# A nanobody against a glutaredoxin domain-containing protein

The target was a glutaredoxin domain-containing protein from a Candidatus Nanogingivalaceae bacterium.

Target sequence: MAKVVYVYTKPNCVQCRMVKRYLDNKKIPFIEINIENDEDVINFLKGQGISSAPAIFYGETDKNNGLLLENATNFTGNNQNELKKLVEFFE

Starting nanobody (VHH): EVQLVESGGGLVQPGGSLRLSCTASGMVSRIILMGWYRQAPGNQRELAATISSKGTKKYADSVKGRFTISRDKNTVYLQMNSLKPEDTAVYYCHLLTWPSSRYLYFYWGQGTQVTVSS

Co-folded model of the target and the binder:
């Protein structure tokens, strides 16, 4: 099973850039998804109770590269406590 | 099971052009985005371009104005113009799907080499 990080971003977002830089510095690969004007992405985030960027999801995938969202950890913003937990998950 | 088949890489002189294509086959569900990441020797894989299901395009700053991403159903294309030696990398097709279920699925191609050399 693989470990994955998704980072949902928007344009001109300082916290988004800080999170990406932090993950890059820790050598943690992530998949960036821009949420600008994309109804499918916006509806997904709303369904998860998320209304701000950056939104981060991480966890282990199943054998089919699926991430079960009930088992994934998510948080928003340049949250240093949550980012530390994410790094420890990848250790 | 979904498979990504890439093509279009090769050797080109600086200033030249290449067009990459990638087709997703198999049981492809709702697509969130398709795109291209690239990895040069000794570097981490980085975004080159993505296109969402609604047609929203995103490019790395280093390729803006030179690369154009487009999509036709399950096939994504990357038109690469004004190529530079720093564009030399293996280019990986990427697919992110979000079926109506509680899952996110991601897929990677095997990669296609692009070499820009005088």
């Amino acid at each position: 099973m693989a470990k994955v990080v998704y980072v949902y971003t928007k344009p001109n977002c300082v916290q988004c850039r800080m999170v990406k830089r932090y993950l890059d510095n820790k050598k943690i690969p992530f998949i960036e998804i821009n949420i600008e004007n994309d109804e499918d992405v916006i509806n997904f985030l709303k369904g998860q109770g998320i209304s701000s960027a950056p939104a981060i999801f991480y966890g282990e995938t199943d054998k089919n590269n699926g991430l079960l969202l009930e088992n994934a950890t998510n948080f928003t913003g340049n949250n240093q406590n949550e980012l530390k937990k994410l790094v420890e998950f990848f250790e | 099971e979904v498979q990504l088949v890439e093509s279009g890489g090769g050797l080109v002189q600086p200033g030249g052009s290449l067009r990459l294509s990638c087709t997703a086959s198999g049981m492809v569900s709702r697509i969130i985005l398709m795109g291209w990441y690239r990895q040069a020797p000794g570097n981490q894989r980085e975004l080159a371009a993505t296109i969402s299901s609604k047609g929203t395009k995103k490019y790395a700053d280093s390729v803006k104005g030179r690369f154009t991403i487009s999509r036709d159903k399950n096939t994504v294309y990357l038109q690469m113009n004004s190529l530079k030696p720093e564009d030399t990398a293996v280019y990986y097709c990427h697919l992110l799907t979000w079926p109506s279920s509680r899952y996110l699925y991601f897929y990677w191609g095997q990669g296609t080499q692009v070499t820009v050399s005088s």

The site spanned target strand residues, including Tyr6, Ile31 to Asn34 and Asn65 to Leu68, with neighbouring loops and helical residues such as Asp40, Phe44 and Leu69. Numbering runs sequentially along each chain, without an antibody scheme.

All structures and outcomes here were computed, and none was measured. Each variant was compared with the template, the best design up to that point. Swaps always refer to the nanobody.

## 1. Y103H and F106R

Two CDR3 aromatics became histidine and arginine. Their original contacts were unknown, since the starting design had no reliable placement on the target. The pair was a predicted loss. The variant also lacked a dependable pose, leaving the cause open.

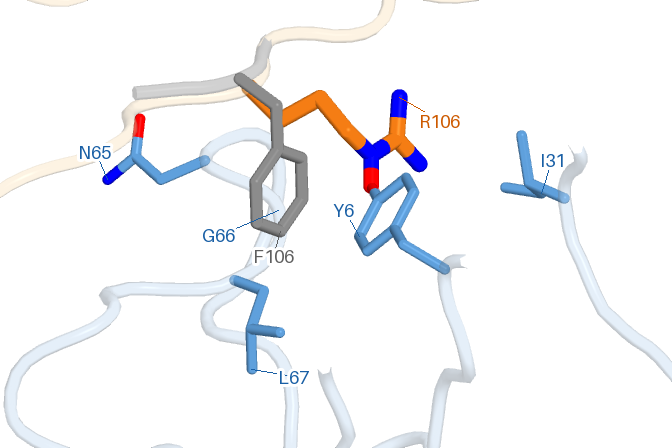
F106R near target Tyr6, Ile31 and Asn65, with the old binder overlaid on the new pose (old side chain gray, new orange, target blue). The close-ups each come from a single predicted structure, whose polar contacts are dashed; the text follows the consensus of the predictions, so the two can differ.

## 2. S52L

A small polar CDR2 residue with no known partner became leucine. Predicted binding was essentially unchanged, and the pose remained uncertain.

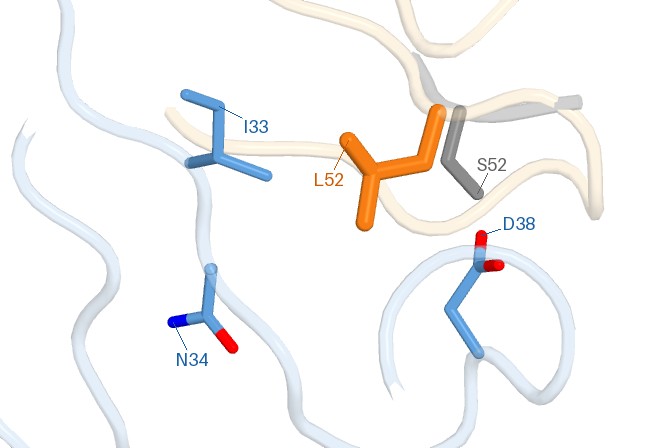
S52L near target Ile33, Asn34 and Asp38.

## 3. K58N and L104I

This variant removed a CDR2 charge and reshaped a CDR3 hydrophobe, neither with assignable contacts. Expected affinity stayed level, and no trustworthy interface emerged.

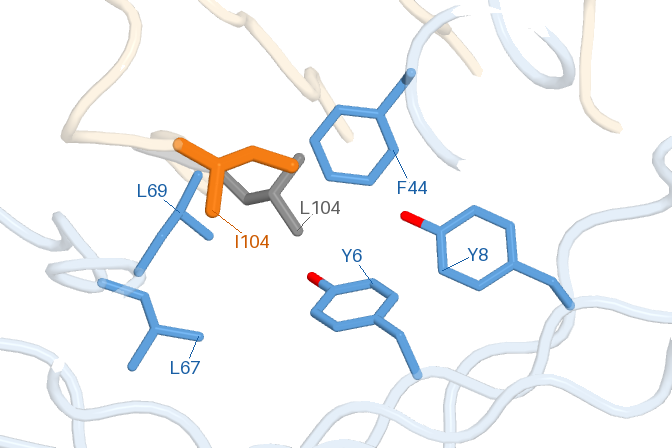
L104I near target Tyr6, Leu67 and Leu69.

## 4. S53R and L104M

Ser53 in CDR2 took a positive charge and Leu104 became more flexible, again without known partners. The prediction hardly moved, and the placement stayed unresolved.

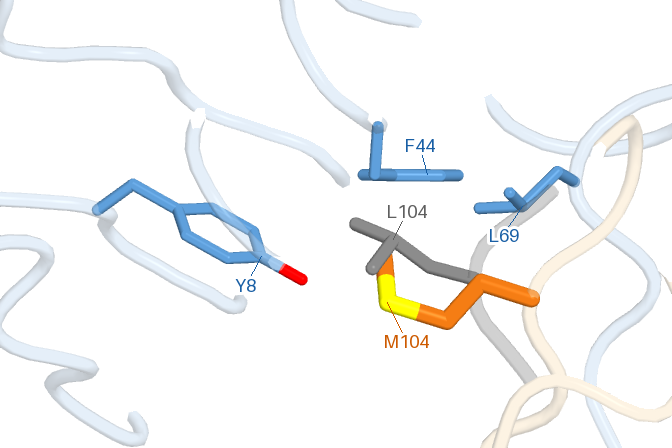
L104M near target Tyr8, Phe44 and Leu69, with the old binder overlaid on the new pose.

## 5. S52F and Y103F

Phenylalanine replaced two hydroxyl-bearing residues whose contacts were undefined. Together the swaps were expected to reduce affinity. Without a credible pose, neither could be blamed.

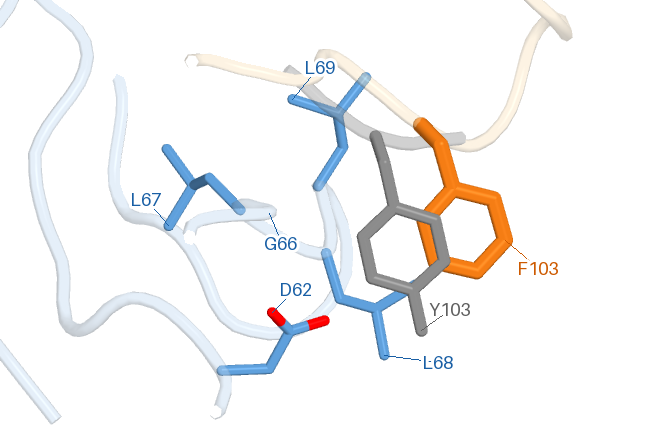
Y103F near target Asp62, Leu67 and Leu68.

## 6. Y103F and F106M

Tyr103 lost its hydroxyl and Phe106 its ring, still on the unplaced template. The predicted effect was neutral, and the docking remained doubtful.

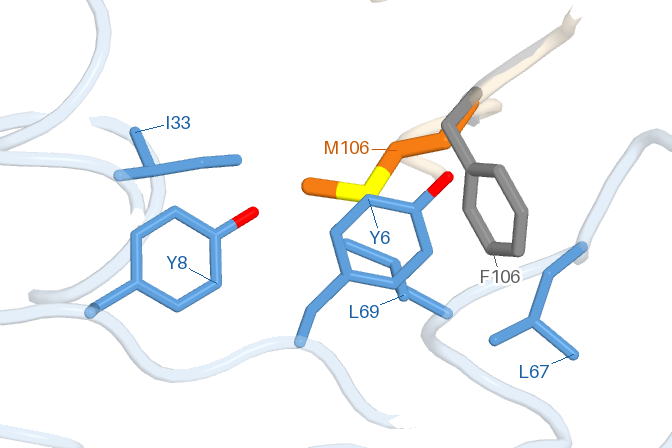
F106M near target Tyr6, Ile33 and Leu67, with the old binder overlaid on the new pose.

## 7. Y105Q and Y107V

Two CDR3 tyrosines without established contacts gave way to smaller residues. The result was a predicted gain, and this variant became the template.

A defined pose now appeared. Gln105 hydrogen-bonded to the target's Asn64 backbone and lay against its Gly66, while Val107 made no lasting contact. A slender amide may suit this exposed backbone better than a ring, although the swaps were not tested separately.

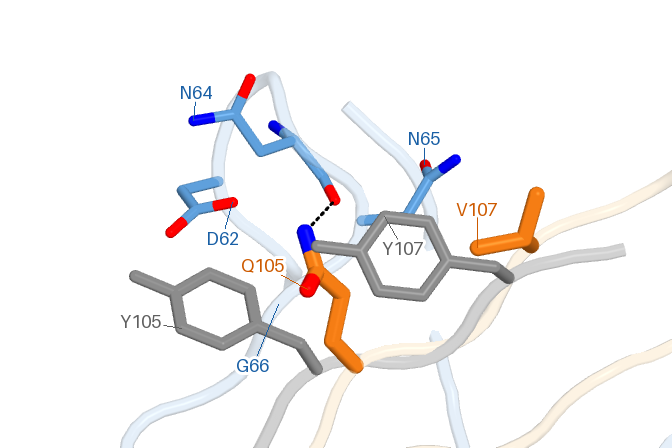
Y105Q and Y107V near target Asn64, Asn65 and Gly66.

## 8. K54R

Lys54 in CDR2 rested against target Asp38. Swapping it for arginine was predicted to diminish binding.

Arg54 kept that contact and hydrogen-bonded to the target's Asn37 backbone, but the nanobody's Phe106 lost touch with target Thr61. Accommodating the larger group may have disturbed the fit elsewhere.

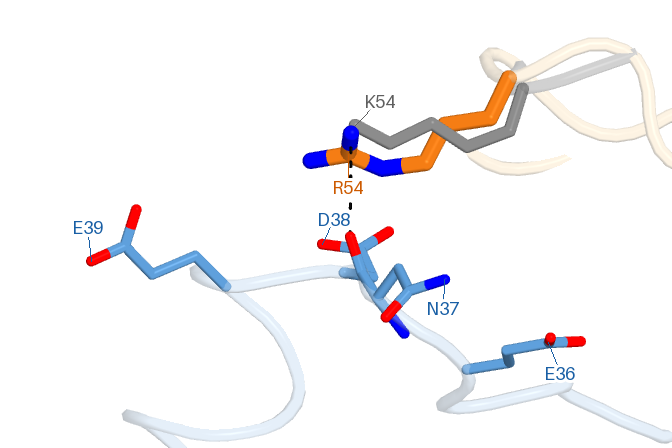
K54R near target Asn37 and Asp38.

## 9. L104S

Serine replaced Leu104, which nestled against target Tyr6 and Leu69 and formed a main-chain hydrogen bond with target Leu67. The swap brought a large predicted loss, and the pose became unreliable. Serine is probably too small and polar to cover this hydrophobic patch and hold the adjoining backbones together.

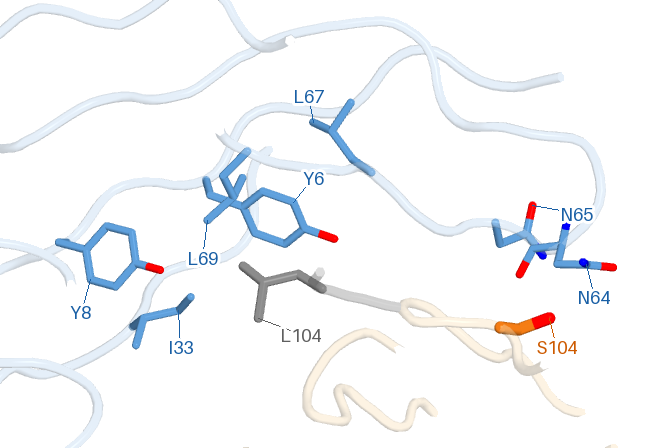
L104S near target Tyr6, Leu67 and Leu69, with the variant overlaid on the earlier pose.

## 10. S101D and F106Y

Ser101 only grazed target Phe44. Phe106 lay against target Val4, Ile31, Thr61 and Asn65, pairing backbones with the last. Introducing aspartate and tyrosine left expected affinity about the same.

Tyr106 preserved all those contacts, suggesting room for a hydroxyl. Asp101 found no steady partner, while the nanobody's Arg102 reached target Glu70.

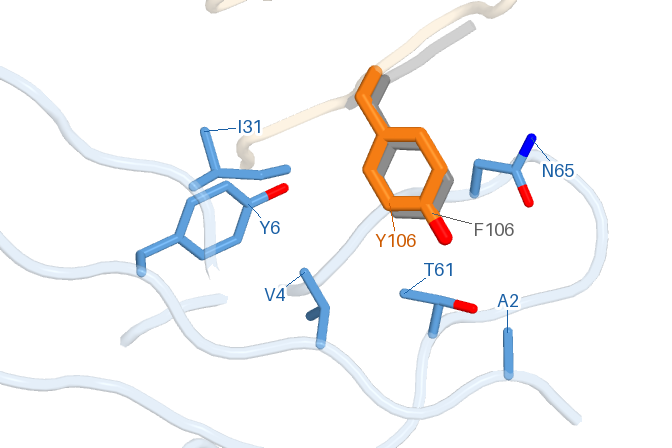
F106Y near target Val4, Ile31, Thr61 and Asn65.

## 11. L104P and F106S

Both swaps altered residues that combined hydrophobic packing with backbone bonds, to target Leu67 and Asn65 respectively. They were predicted to diminish binding sharply, and no convincing pose survived. Proline lacks a backbone NH for strand pairing and serine offers little packing surface, so either could have contributed.

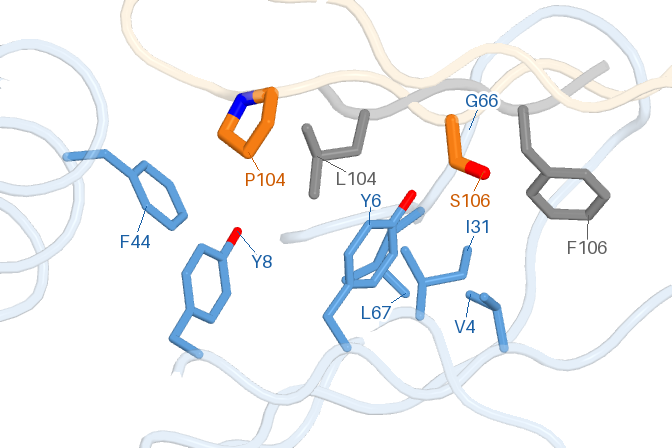
L104P and F106S near target Val4, Tyr6, Ile31 and Leu67.

## 12. I32E

The nanobody's Ile32, in CDR1, just brushed target Ile33. Glutamate here was expected to reduce affinity. It packed against that isoleucine but brought its carboxylate close to target Asp38, making charge repulsion the likely cost.

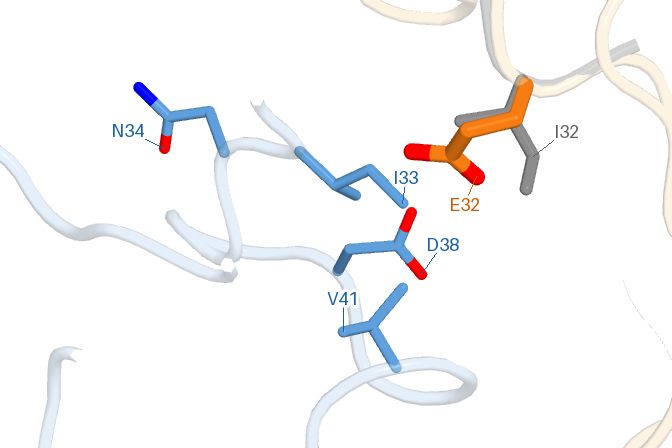
I32E near target Ile33 and Asp38.

## 13. Q105W

Tryptophan replaced the glutamine that contacted target Asn64 and Gly66. This was a predicted loss, with the placement uncertain once more. As tyrosine here had also gone with an undefined pose, bulky aromatics seemed poorly suited to this spot.

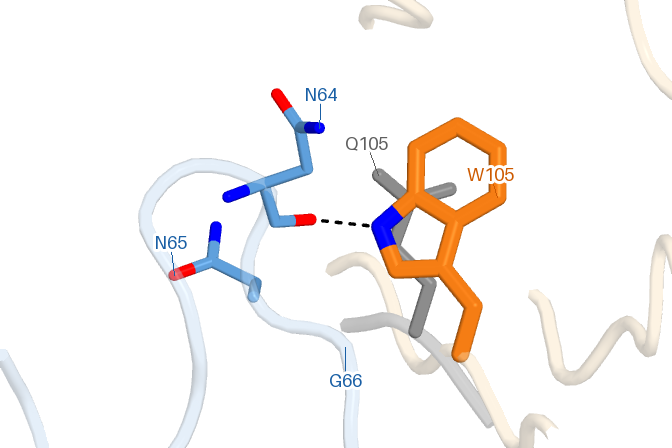
Q105W near target Asn64, Asn65 and Gly66.

## 14. W98M and S101P

In CDR3, Trp98 leaned on target Asp40, Val41 and Phe44, and Ser101 skimmed that same phenylalanine. Methionine and proline in their places were predicted to boost binding greatly, and both were carried into the new template.

The contacts did not explain this: Met98 had no persistent partner and Pro101 scarcely reached target Leu68. Proline may have stiffened the loop, or removing tryptophan may have let it settle, but neither swap was isolated.

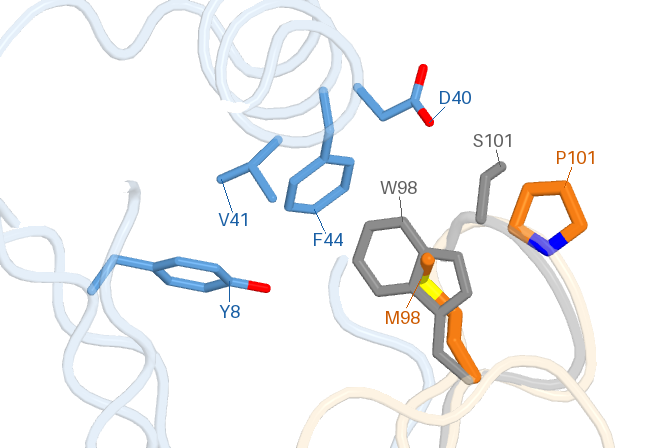
W98M and S101P near target Asp40, Val41 and Phe44.

## 15. R102A and Y103R

Arg102 lay against target Phe44 and paired backbones with target Leu69. Tyr103 hydrogen-bonded to target Asp62 and covered the target's Gly66 to Leu68. The double swap was expected to reduce affinity.

Arg103 formed a salt bridge with target Glu70, but Ala102 kept only faint contacts and lost the backbone bond. The pose shifted, separating the nanobody's Leu96 from target Tyr6 and its Lys58 from target Glu32. The new ion pair apparently could not repay the disrupted fit.

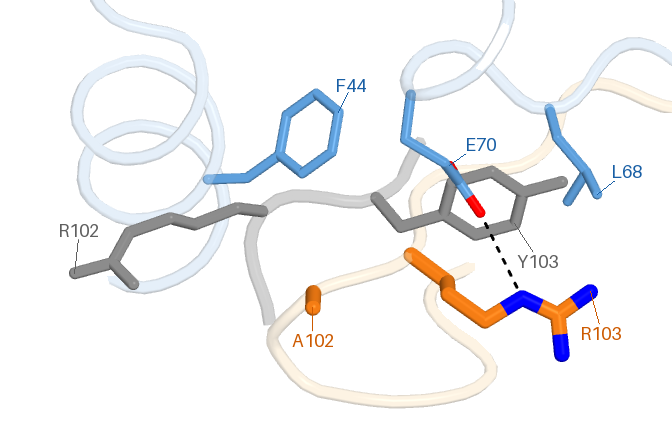
R102A and Y103R near target Phe44, Leu68 and Glu70, with the old binder overlaid on the new pose.

## 16. I32N and L33I

The nanobody's Ile32 and Leu33 made only glancing contact with target Ile33 and Glu32, respectively. Swapping both made little predicted difference.

Asn32 had no stable partner, and the new isoleucine grazed target Ile33. Elsewhere, gains such as a hydrogen bond from nanobody Ser52 to target Asp38 may have offset the lost packing of Arg102 on target Phe44.

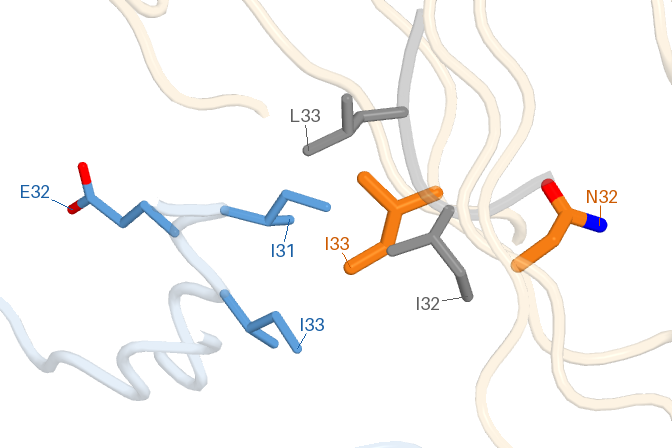
I32N and L33I near target Ile31, Glu32 and Ile33.

## 17. Y103F and F106N

These swaps removed the hydroxyl that bonded to target Asp62 and the ring that covered target Val4 and Ile31. Predicted binding held roughly steady.

Phe103 still lay along the target's Gly66 to Leu68. Asn106 retained the backbone bond to target Asn65 and added a hydrogen bond to target Tyr6. That bond, with new contacts elsewhere, may have compensated for the lost interactions.

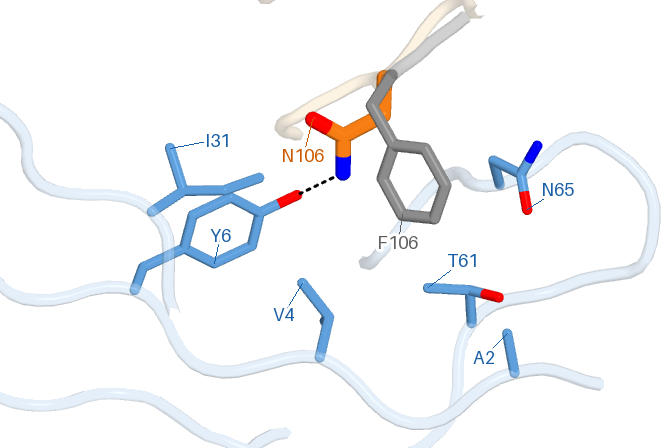
F106N near target Val4, Tyr6, Ile31 and Asn65.

## 18. K58N

Lys58 formed a salt bridge with target Glu32 but also sat near the like-charged target Lys20. Asparagine was expected to enhance affinity, and the variant became the template.

Asn58 hydrogen-bonded to target Glu32, probably keeping a useful partner while relieving repulsion. In the framework, Tyr37 gained a hydrogen bond to the target's Glu32 backbone, and Gln44 gained bonds to target Asp24 and the Ile28 backbone. The same swap had shown no benefit in variant 3, perhaps because that design lacked a settled pose or also carried L104I.

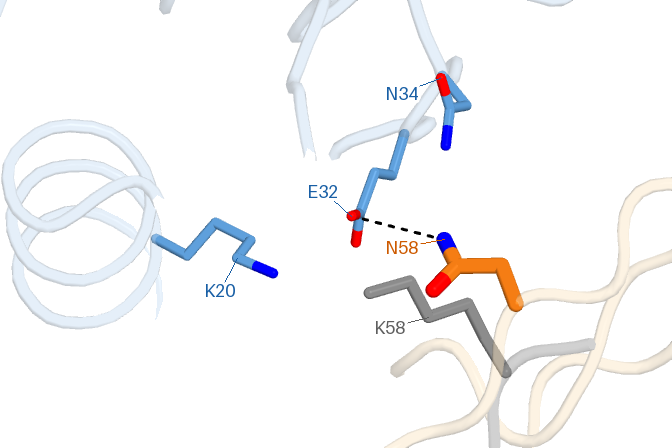
K58N near target Lys20, Glu32 and Asn34.

## 19. L96D and F106Y

Leu96 in CDR3 packed against target Tyr6 and Ile33, near the patch covered by Phe106. Aspartate and tyrosine at these positions gave a large predicted loss.

Asp96 stayed against both residues and hydrogen-bonded to target Tyr6, while Tyr106 lacked the backbone bond to target Asn65. Since F106Y had been tolerated in variant 10, burying a carboxylate on a hydrophobic surface was the likelier cause, though L96D was never tested alone.

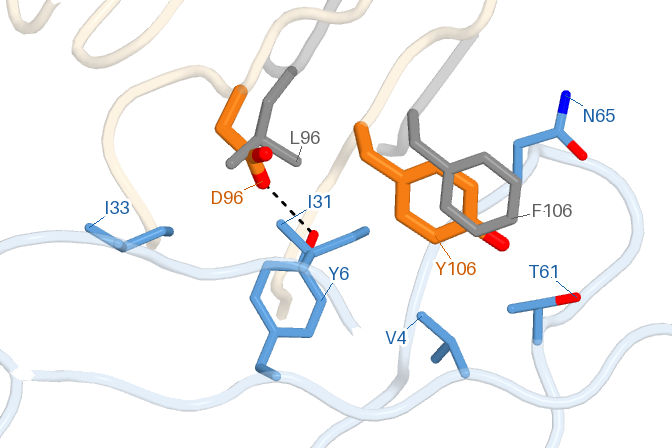
L96D and F106Y near target Tyr6, Ile31, Ile33 and Asn65.

## What the predictions favor

The best design was variant 18, carrying K58N, W98M, S101P, Y105Q and Y107V. It showed a large predicted gain over the start and a confidently modelled interface.

Final nanobody: EVQLVESGGGLVQPGGSLRLSCTASGMVSRIILMGWYRQAPGNQRELAATISSKGTKNYADSVKGRFTISRDKNTVYLQMNSLKPEDTAVYYCHLLTMPSPRYLQFVWGQGTQVTVSS

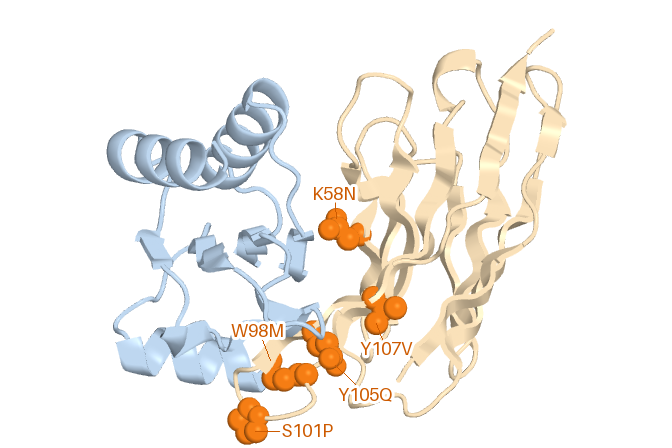
The final complex, with the target pale blue, the nanobody pale orange and the changed side chains as orange spheres.

The predictions favor a CDR3 that runs along the target's Asn65 to Leu69, pairing backbones through nanobody positions 102, 104 and 106. Leucines at 96 and 104 suit the hydrophobic surface around target Tyr6, Ile33 and Leu69. Arg102 reaches target Phe44 and Glu70, an aromatic at 103 covers target Leu67 and Leu68, and a slim amide at 105 meets the target's Asn64 backbone. Position 106 accepts phenylalanine and, in some combinations, tyrosine or asparagine. Met98 and Pro101 are favored as a pair.

Outside CDR3, the models favor a neutral hydrogen-bonding residue at 58, facing target Glu32 and Lys20, supported by framework Tyr37 and Gln44. They argue against serine or proline at 104, bulky rings at 105, arginine at 54, an acid at 32 near target Asp38 and, probably, a buried charge at 96.